The target is a DUF86 domain-containing protein from Lentisphaerota.

Target sequence: MLTDQERIDHMIEVIDHLLEITAGMTVDVYISSIEKQYAVKYALIMLGEDAASISDAVKNQFPNVPWRSIRGMRNMIAHDYIKTDDEIVFQTAVTDIAPLRERLIAVKNAI

Starting nanobody, numbered sequentially along the chain: QVQLVESGGGLVQAGGSLRLSCAASGRDRVLKGVGWFRQAPGKEREIVGAIEYVPREIYYADSVRGRVTISRDYAQNTVYLQMNSLKPEDTAVYYCAAVTSLQPGPVYVESVYDYWGQGTQVTVSS

Structure prediction before any mutation:
């Protein structure tokens, strides 16, 4: 059973990998590469698993983190993988993940 | 940037039905959620209902629950508000609103939404 601190550390690690994977990536590259698609989707699933497992105490202390939406992304990818919304996945990876990292650093430093 | 265009408003008799449409277009047309709001003359704008894509959820305000249905045409990037059993107090300008980023706040809160349509008038006569 991982602690909240171990979960937050893991989320930041996954985000750092995700930022490396998507650095400079265009949507055309993403759509044409099954390898990139699988890597990005799996990274987002791992973030969602961690977000679901963080204690309510931490979530309530940091309501500016979109805990519910991070978990919702995992559920969308895992539940609807046959009819994947690749534009939402790509947009999330390239626009929402960097701000999330900064918010999780604040969580890490406070707990 | 996202542009939203509402359509389907008009005059209807009490007890009648209308279907409003919100068509999204523009450069950042990948939406994470759409909300329907309304504003009656002299009143504050209020939530009618909302559909989230991440997580996949639908919300309805208590004042309209059981009388409205939100649905999505994914291929047309359009969200619909079906309104039934309309009452004179449903008379208002109806707005659709959209968000493109993951949000910590709930979709029934106005400040969540970055993009707004121009509104469409619904008038319910008694």
């Amino acid at each position: 059973m991982l602690t909240d601190q171990e979960r937050i550390d893991h989320m930041i690690e996954v985000i750092d990998h995700l930022l490396e994977i998507t650095a400079g990536m265009t949507v055309d590259v993403y759509i044409s590469s099954i390898e990139k698609q699988y890597a990005v989707k799996y990274a987002l699933i791992m973030l969602g698993e961690d977000a679901a497992s963080i204690s309510d105490a931490v979530k309530n202390q940091f309501p500016n983190v979109p805990w519910r939406s991070i978990r919702g992304m995992r559920n969308m990818i895992a539940h609807d993988y046959i009819k994947t919304d690749d534009e939402i996945v790509f947009q999330t990876a390239v626009t929402d993940i960097a701000p999330l990292r900064e918010r999780l650093i604040a969580v890490k430093n406070a707990i | 940037q996202v542009q939203l265009v509402e359509s389907g408003g008009g005059l209807v008799q009490a007890g009648g039905s209308l279907r409003l449409s919100c068509a999204a277009s523009g450069r950042d047309r990948v939406l994470k959620g759409v909300g329907w709001f309304r504003q009656a003359p002299g009143k504050e704008r209020e939530i009618v209902g909302a559909i989230e894509y991440v997580p996949r959820e639908i919300y309805y305000a208590d004042s309209v629950r059981g009388r409205v249905t939100i649905s999505r045409d994914y291929a047309q990037n359009t969200v619909y508000l079906q309104m039934n059993s309309l009452k004179p107090e449903d008379t208002a300008v109806y707005y659709c609103a959209a968000v493109t980023s993951l949000q910590p706040g709930p979709v029934y809160v106005e400040s969540v939404y970055d993009y707004w349509g121009q509104g469409t008038q619904v008038t319910v006569s008694s």

Every structure and outcome here is a computed prediction, and none has been tested in the lab.

## Step 1: Positions 54 and 56

What does Val54Ser + Arg56Lys do to the starting design, our baseline? In the binder's CDR2 loop, Val54 rests against the target's Gly72 and Met73, and Arg56 forms a salt bridge with its Asp80.

The variant is less likely to bind, by the model, and cannot be placed reliably on the target. Serine offers less nonpolar surface and lysine has less reach than arginine, so either could be responsible.

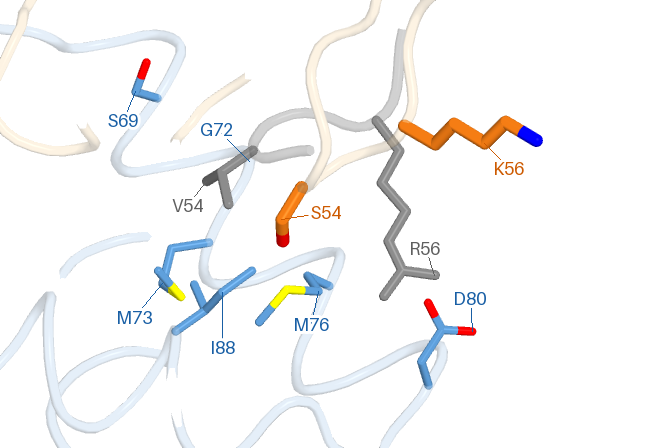
Val54Ser + Arg56Lys laid onto the baseline pose near the target's Gly72, Met73 and Asp80, with old side chains gray, new ones orange and target residues blue. In every panel, a dashed line is a polar contact in that particular model; the text counts only contacts that most of the models share.

## Step 2: Position 101

How does Ser101Gly fare? This CDR3 serine only grazes the target's Asp96.

The swap is predicted to be harmful, and the binding pose becomes uncertain. So light a contact hardly explains that, but glycine may loosen the loop.

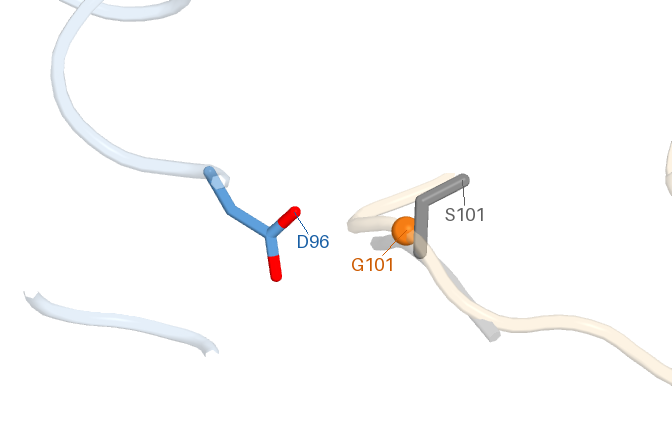
Ser101Gly beside the target's Asp96.

## Step 3: Positions 57 and 102

What about Glu57Asp + Leu102Gly? Glu57 in CDR2 pairs with the target's Arg68. Leu102 in CDR3 nestles among the target's Pro66, Ser69, Thr92 and Asp96, and its backbone hydrogen-bonds to Asp96.

Together they are predicted to impair binding severely, leaving no dependable pose. Removing the leucine side chain probably empties a well-filled site, though the shorter acid may contribute.

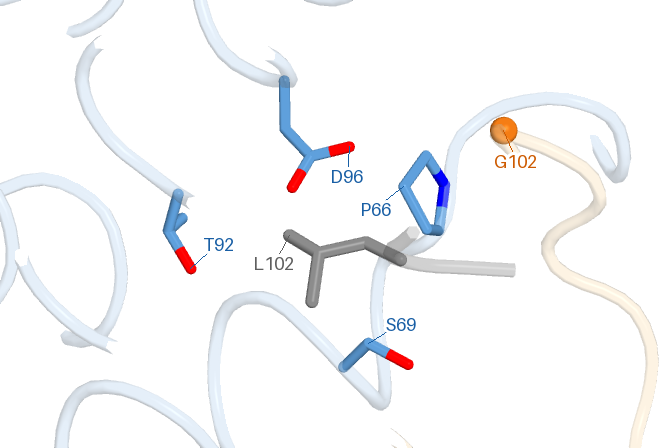
Leu102Gly laid onto the baseline pose among the target's Pro66, Ser69, Thr92 and Asp96.

## Step 4: Positions 32 and 52

Where does Lys32Arg + Glu52Arg lead? Lys32 in CDR1 touches the target's Ile88, hydrogen-bonds to Thr92 and forms a salt bridge with Asp96. Glu52 in CDR2 pairs with the target's Arg68.

By the model, this design is far less likely to bind, and its placement is unclear. Charge reversal at 52 is the natural suspect, since it would face one arginine with another, but the swaps are not separated.

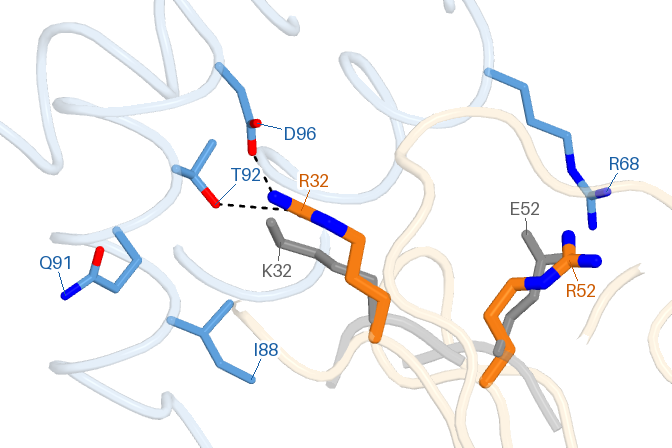
Lys32Arg + Glu52Arg with the target's Arg68, Ile88, Thr92 and Asp96.

## Step 5: Positions 54 and 102

What happens with Val54Phe + Leu102Lys? The binder's valine lies against the target's Gly72 and Met73, and its leucine sits between Pro66 and Thr92.

The pair is predicted to be very harmful, and no clear pose emerges. A ring may crowd the target helix, while lysine brings a charge to a site that held a nonpolar group.

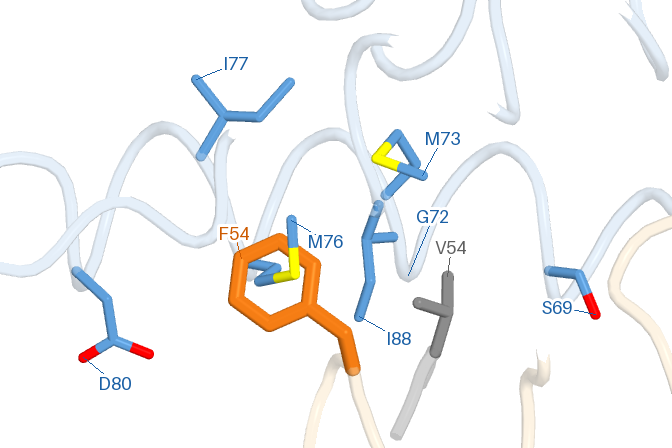
Val54Phe laid onto the baseline pose near the target's Gly72, Met73 and Met76.

## Step 6: Positions 53 and 100

How about Tyr53Trp + Thr100Val? Tyr53 in CDR2 brushes the target's Met76 and Ile88, and Thr100 in CDR3 makes a backbone hydrogen bond to the target's Gln91.

These swaps are predicted to be harmless but bring no gain, so the baseline stays. Trp53 finds no lasting contact, and Val100 lacks the hydrogen bond and just skims the target's Asp96. Neither original side chain seems essential.

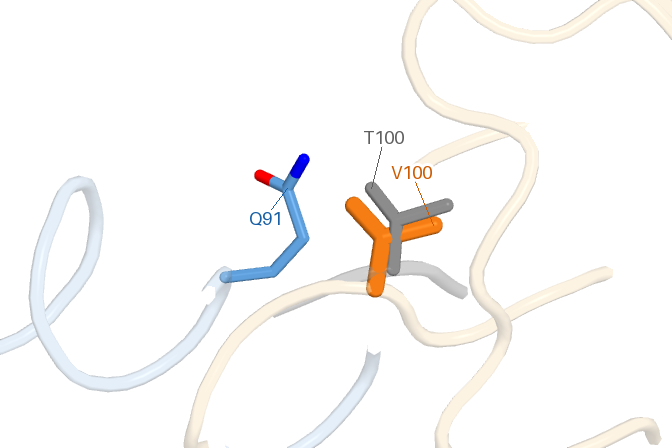
Thr100Val beside the target's Gln91.

## Step 7: Position 102

What does Leu102Thr do on its own? The binder's leucine spans the target's Pro66, Ser69, Thr92 and Asp96.

This single swap is predicted to impair binding badly, and the model cannot settle on a pose. Threonine can still make backbone hydrogen bonds, so the loss probably reflects leucine's size, shape and nonpolar surface.

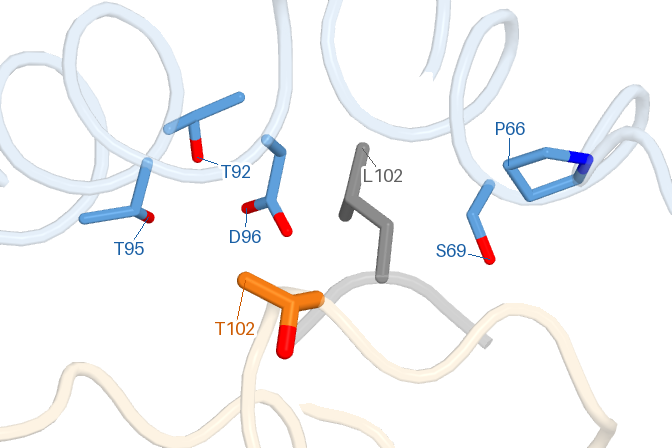
Leu102Thr laid onto the baseline pose near the target's Pro66, Ser69, Thr92 and Asp96.

## Step 8: Positions 53 and 56

What comes of Tyr53Asp + Arg56Gly? The binder's Tyr53 lightly meets the target's Met76 and Ile88, while Arg56 pairs with the target's Asp80.

The result is much less likely to bind, by the model, with no trustworthy pose. Glycine cannot form the salt bridge, and aspartate puts a charge near nonpolar residues. Both could hurt.

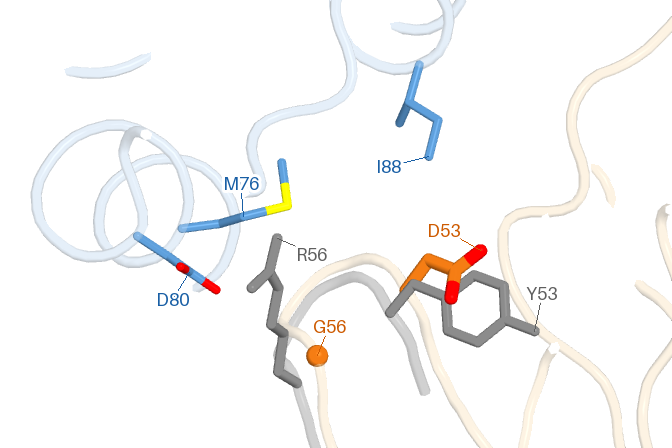
Tyr53Asp + Arg56Gly with the target's Met76, Asp80 and Ile88.

## Step 9: Positions 53 and 101

How does Tyr53Phe + Ser101Tyr turn out? Both binder residues make only glancing contact, Tyr53 with the target's Met76 and Ile88, and Ser101 with its Asp96.

The combination is predicted to be strongly harmful, and the pose is unresolved. Phenylalanine merely drops a hydroxyl, so a lack of room for tyrosine at 101 seems the likelier cause, though that swap is not isolated.

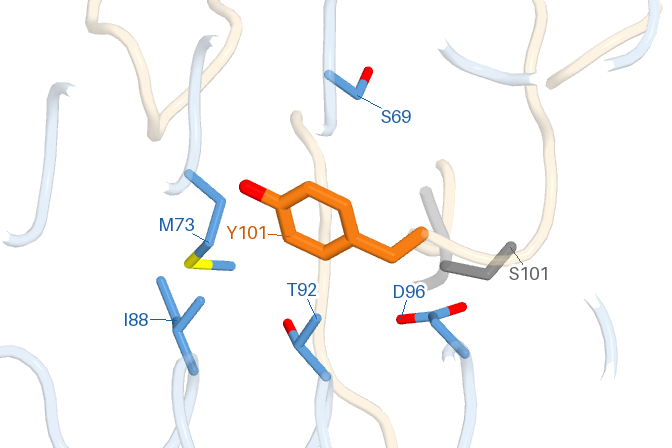
Ser101Tyr laid onto the baseline pose near the target's Ser69, Met73, Thr92 and Asp96.

## Step 10: Position 57

What is the effect of Glu57Arg? The binder's glutamate forms a salt bridge with the target's Arg68.

The reversal is predicted to impair binding sharply, and the binder has no clear placement. A long, positive side chain probably repels Arg68, which is a different problem from simply losing a salt bridge.

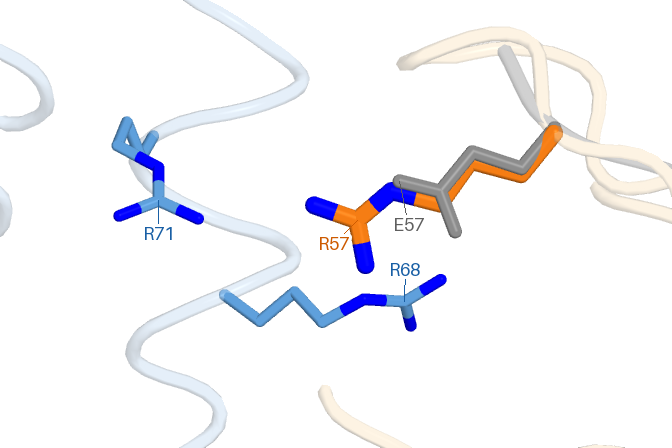
Glu57Arg laid onto the baseline pose near the target's Arg68 and Arg71.

## Step 11: Positions 31 and 57

What about Leu31Gln + Glu57Asp? Leu31 in CDR1 grazes the target's Ile88, and Glu57 pairs with the target's Arg68.

By the model, the variant is less likely to bind, and its pose is doubtful. Aspartate keeps the charge and Leu31 has little contact to lose, so the contacts offer no clear explanation.

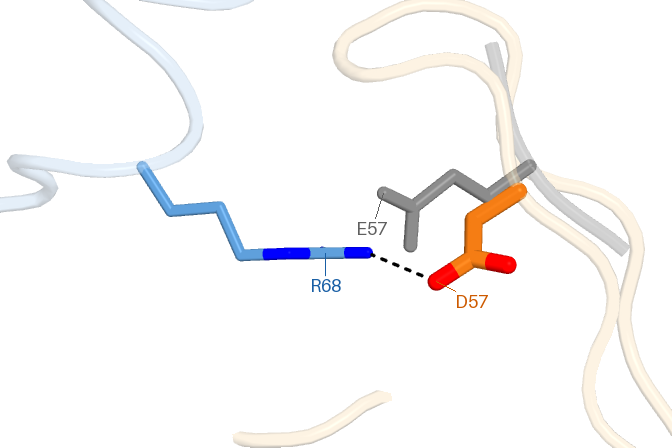
Glu57Asp beside the target's Arg68.

## Step 12: Positions 30 and 31

How does CDR1 respond to Val30Asn + Leu31Tyr? The binder's Val30 sits against the target's Glu87, Ile88 and Gln91, with Leu31 at the edge of Ile88.

The swaps are predicted to be highly harmful, leaving the pose uncertain. Polar asparagine may cover this helix poorly, or tyrosine may disturb the loop.

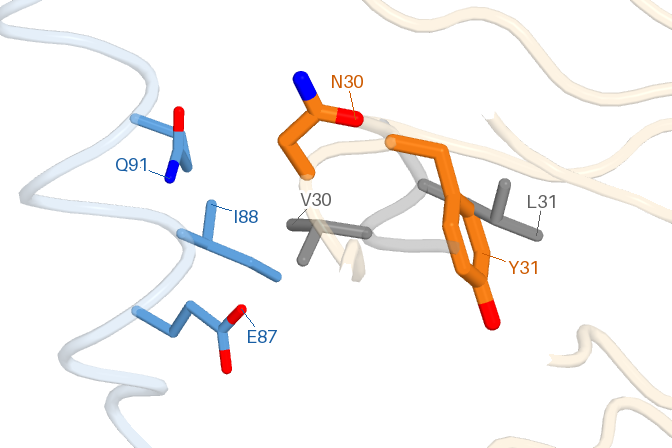
Val30Asn + Leu31Tyr with the target's Glu87, Ile88 and Gln91.

## Step 13: Positions 56 and 103

What follows from Arg56Ser + Gln103Val? The binder's Arg56 pairs with the target's Asp80, and the backbone of Gln103 in CDR3 hydrogen-bonds to the target's Ser69.

This pair is predicted to impair binding, and no reliable pose appears. Serine cannot replace the salt bridge, and branched valine might shift the CDR3 backbone.

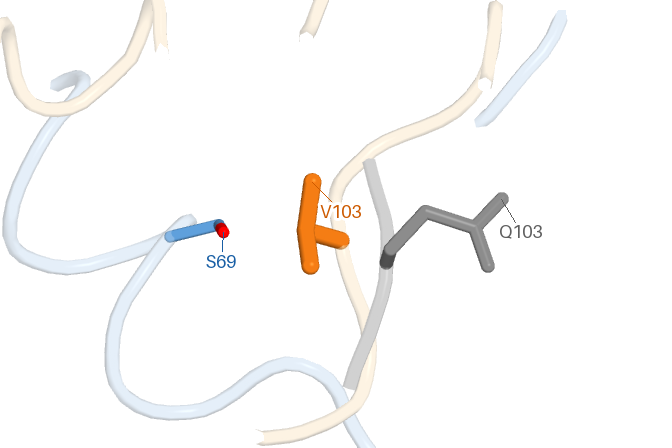
Gln103Val beside the target's Ser69.

## Step 14: Positions 30 and 102

What does Val30Asn + Leu102Arg do? The binder's Val30 covers the target's Glu87, Ile88 and Gln91, and Leu102 lies among its Pro66, Ser69, Thr92 and Asp96.

The model makes this design far less likely to bind and cannot place it firmly. Arginine might seem a good partner for Asp96, but any attraction apparently fails to offset replacing both nonpolar side chains.

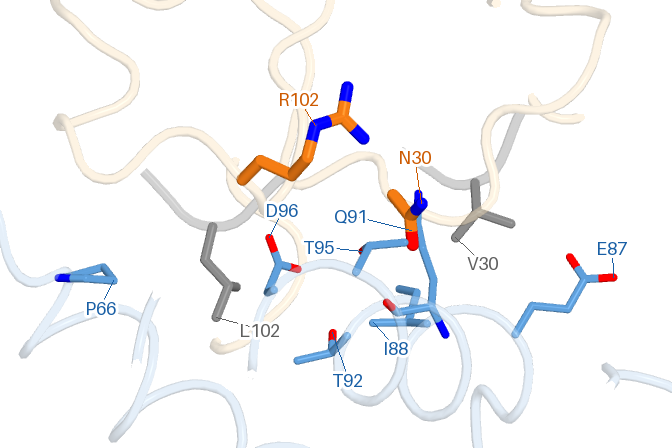
Leu102Arg + Val30Asn laid onto the baseline pose near the target's Pro66, Ile88, Gln91, Thr92 and Asp96.

## Step 15: Positions 55 and 107

How does Pro55Val + Val107Pro fare? Pro55 in CDR2 leans on the target's Arg68, while Val107 in CDR3 has no lasting contact with the target.

The pair is predicted to improve binding greatly and becomes the baseline. Val55 still leans on Arg68, Pro107 stays clear of the target, and the binder's Lys32 loses its contact with the target's Ile88. These contacts do not explain the gain. Proline restricts the backbone, so removing it from CDR2 or adding it to CDR3 may favor a better loop shape.

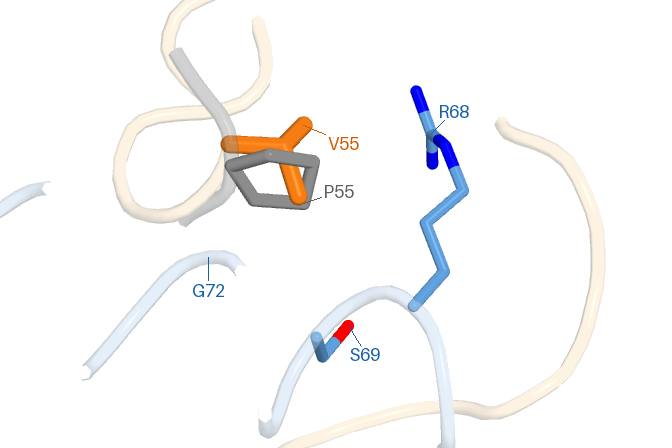
Pro55Val with the target's Arg68, Ser69 and Gly72.

## Step 16: Positions 52 and 100

What happens with Glu52Asp + Thr100Ile? In the new baseline, Glu52 pairs with the target's Arg68, and Thr100 only brushes the target's Gln91 and Asp96.

The swaps are predicted to be harmful and are dropped. Ile100 makes a backbone hydrogen bond to Gln91, but Asp52 loses steady contact with the target. The shorter acid probably cannot reach Arg68, which suggests that length matters here as well as charge.

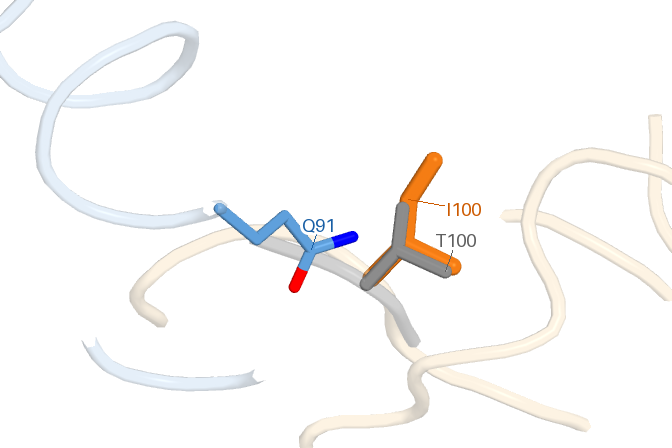
Thr100Ile beside the target's Gln91.

## Step 17: Position 32

What about Lys32Tyr? The binder's lysine now hydrogen-bonds to the target's Gln91 and Thr92 and forms a salt bridge with Asp96.

The variant is more likely to bind, by the model, and takes over as the baseline. Tyr32 lies against the target's Ile88 and Gln91 and hydrogen-bonds to Thr92 and Asp96, as well as to the backbone of Ile88 and Thr92. A ring that covers the helix while its hydroxyl serves polar partners appears to be worth more than the salt bridge.

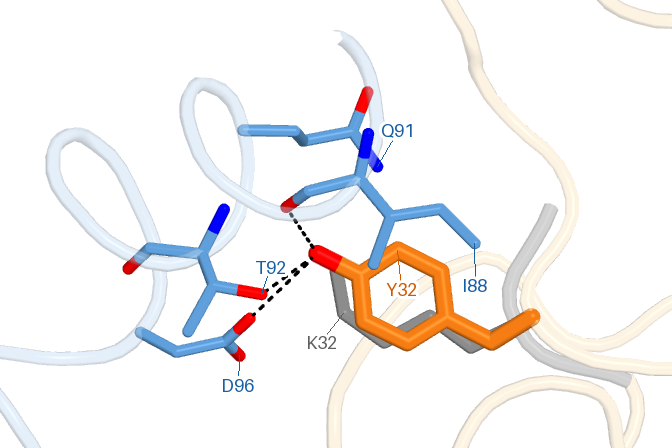
Lys32Tyr with the target's Ile88, Gln91, Thr92 and Asp96.

## Step 18: Positions 57 and 104

Where does Glu57Asn + Pro104Val lead? The binder's Glu57 pairs with the target's Arg68, and Pro104 in CDR3 rests on the target loop at Asn64, Val65 and Pro66.

The change is predicted to be helpful, and both swaps join the baseline. Asn57 only grazes Arg68, Val104 keeps Asn64 and Pro66, and the binder's Arg56 loses a contact with the target's Met76. Thinner contacts do not explain the gain, which may come from a change in loop shape. The salt bridge at 57 appears dispensable in this setting.

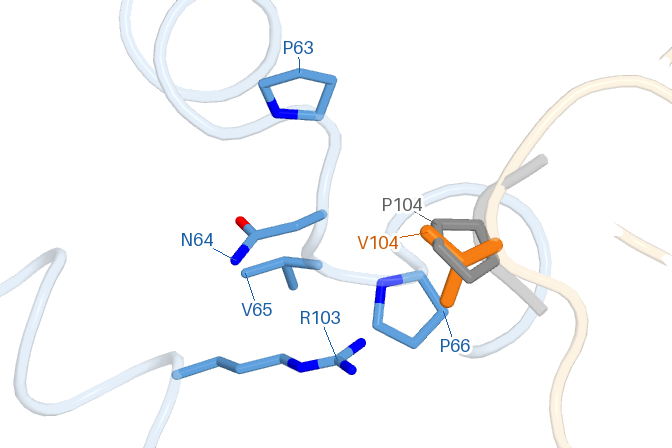
Pro104Val with the target's Asn64, Val65 and Pro66.

## Step 19: Positions 56 and 102

What does Arg56Phe + Leu102Ser do? The binder's Arg56 lies against the target's Asp80 in a salt bridge, and Leu102 still sits among the target's Pro66, Ser69, Thr92 and Asp96.

The pair is predicted to impair binding heavily, with no dependable pose, so the baseline stands. Phenylalanine cannot pair with the acid, and serine probably leaves the leucine site underfilled.

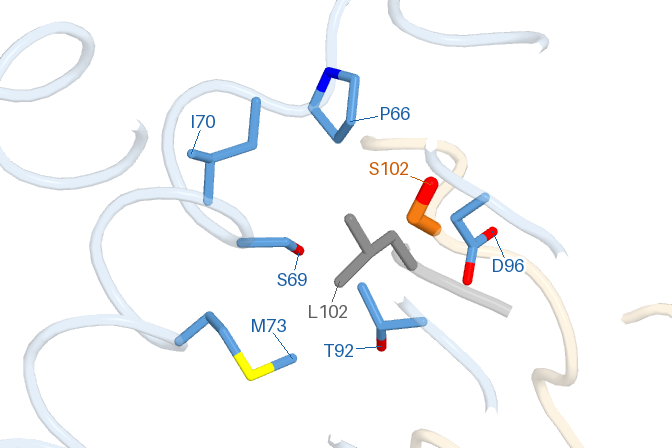
Leu102Ser laid onto the baseline pose near the target's Pro66, Ser69, Thr92 and Asp96.

## The resulting design

The best design is the baseline from step 18, carrying Lys32Tyr + Pro55Val + Glu57Asn + Pro104Val + Val107Pro. By the model, it is far more likely to bind than the start, and its interface is predicted with confidence.

Final sequence: QVQLVESGGGLVQAGGSLRLSCAASGRDRVLYGVGWFRQAPGKEREIVGAIEYVVRNIYYADSVRGRVTISRDYAQNTVYLQMNSLKPEDTAVYYCAAVTSLQVGPPYVESVYDYWGQGTQVTVSS

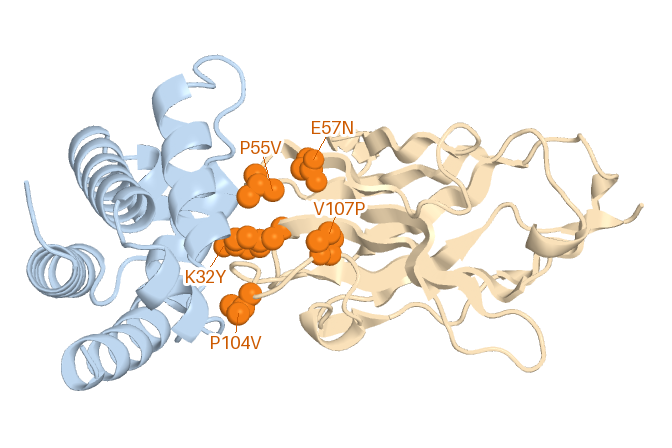
The final complex, with the target pale blue, the binder pale orange and side chains that differ from the start as orange spheres.

## What this target wants

The predictions favor leucine at binder position 102, among the target's Pro66, Ser69, Thr92 and Asp96. Every design replacing it fares much worse, including threonine alone. They also favor tyrosine at 32, combining ring contact with hydrogen bonds along the target helix from Ile88 to Asp96.

Evidence from paired swaps is less direct. It supports compact nonpolar valines at 30, against the target's Ile88 and Gln91, and at 54, against Gly72 and Met73. It also supports long charged partners: Glu52 for the target's Arg68 and Arg56 for its Asp80. The binder's Val55 with Pro107, and Asn57 with Val104, are favored as pairs, possibly through loop shape.

The predictions argue against positive charge facing the target's Arg68, most clearly at binder position 57, and against shortening the acid at 52. Serine is best kept at 101, where glycine is predicted to be harmful and a bulky ring is suspect, even though the serine itself makes little contact.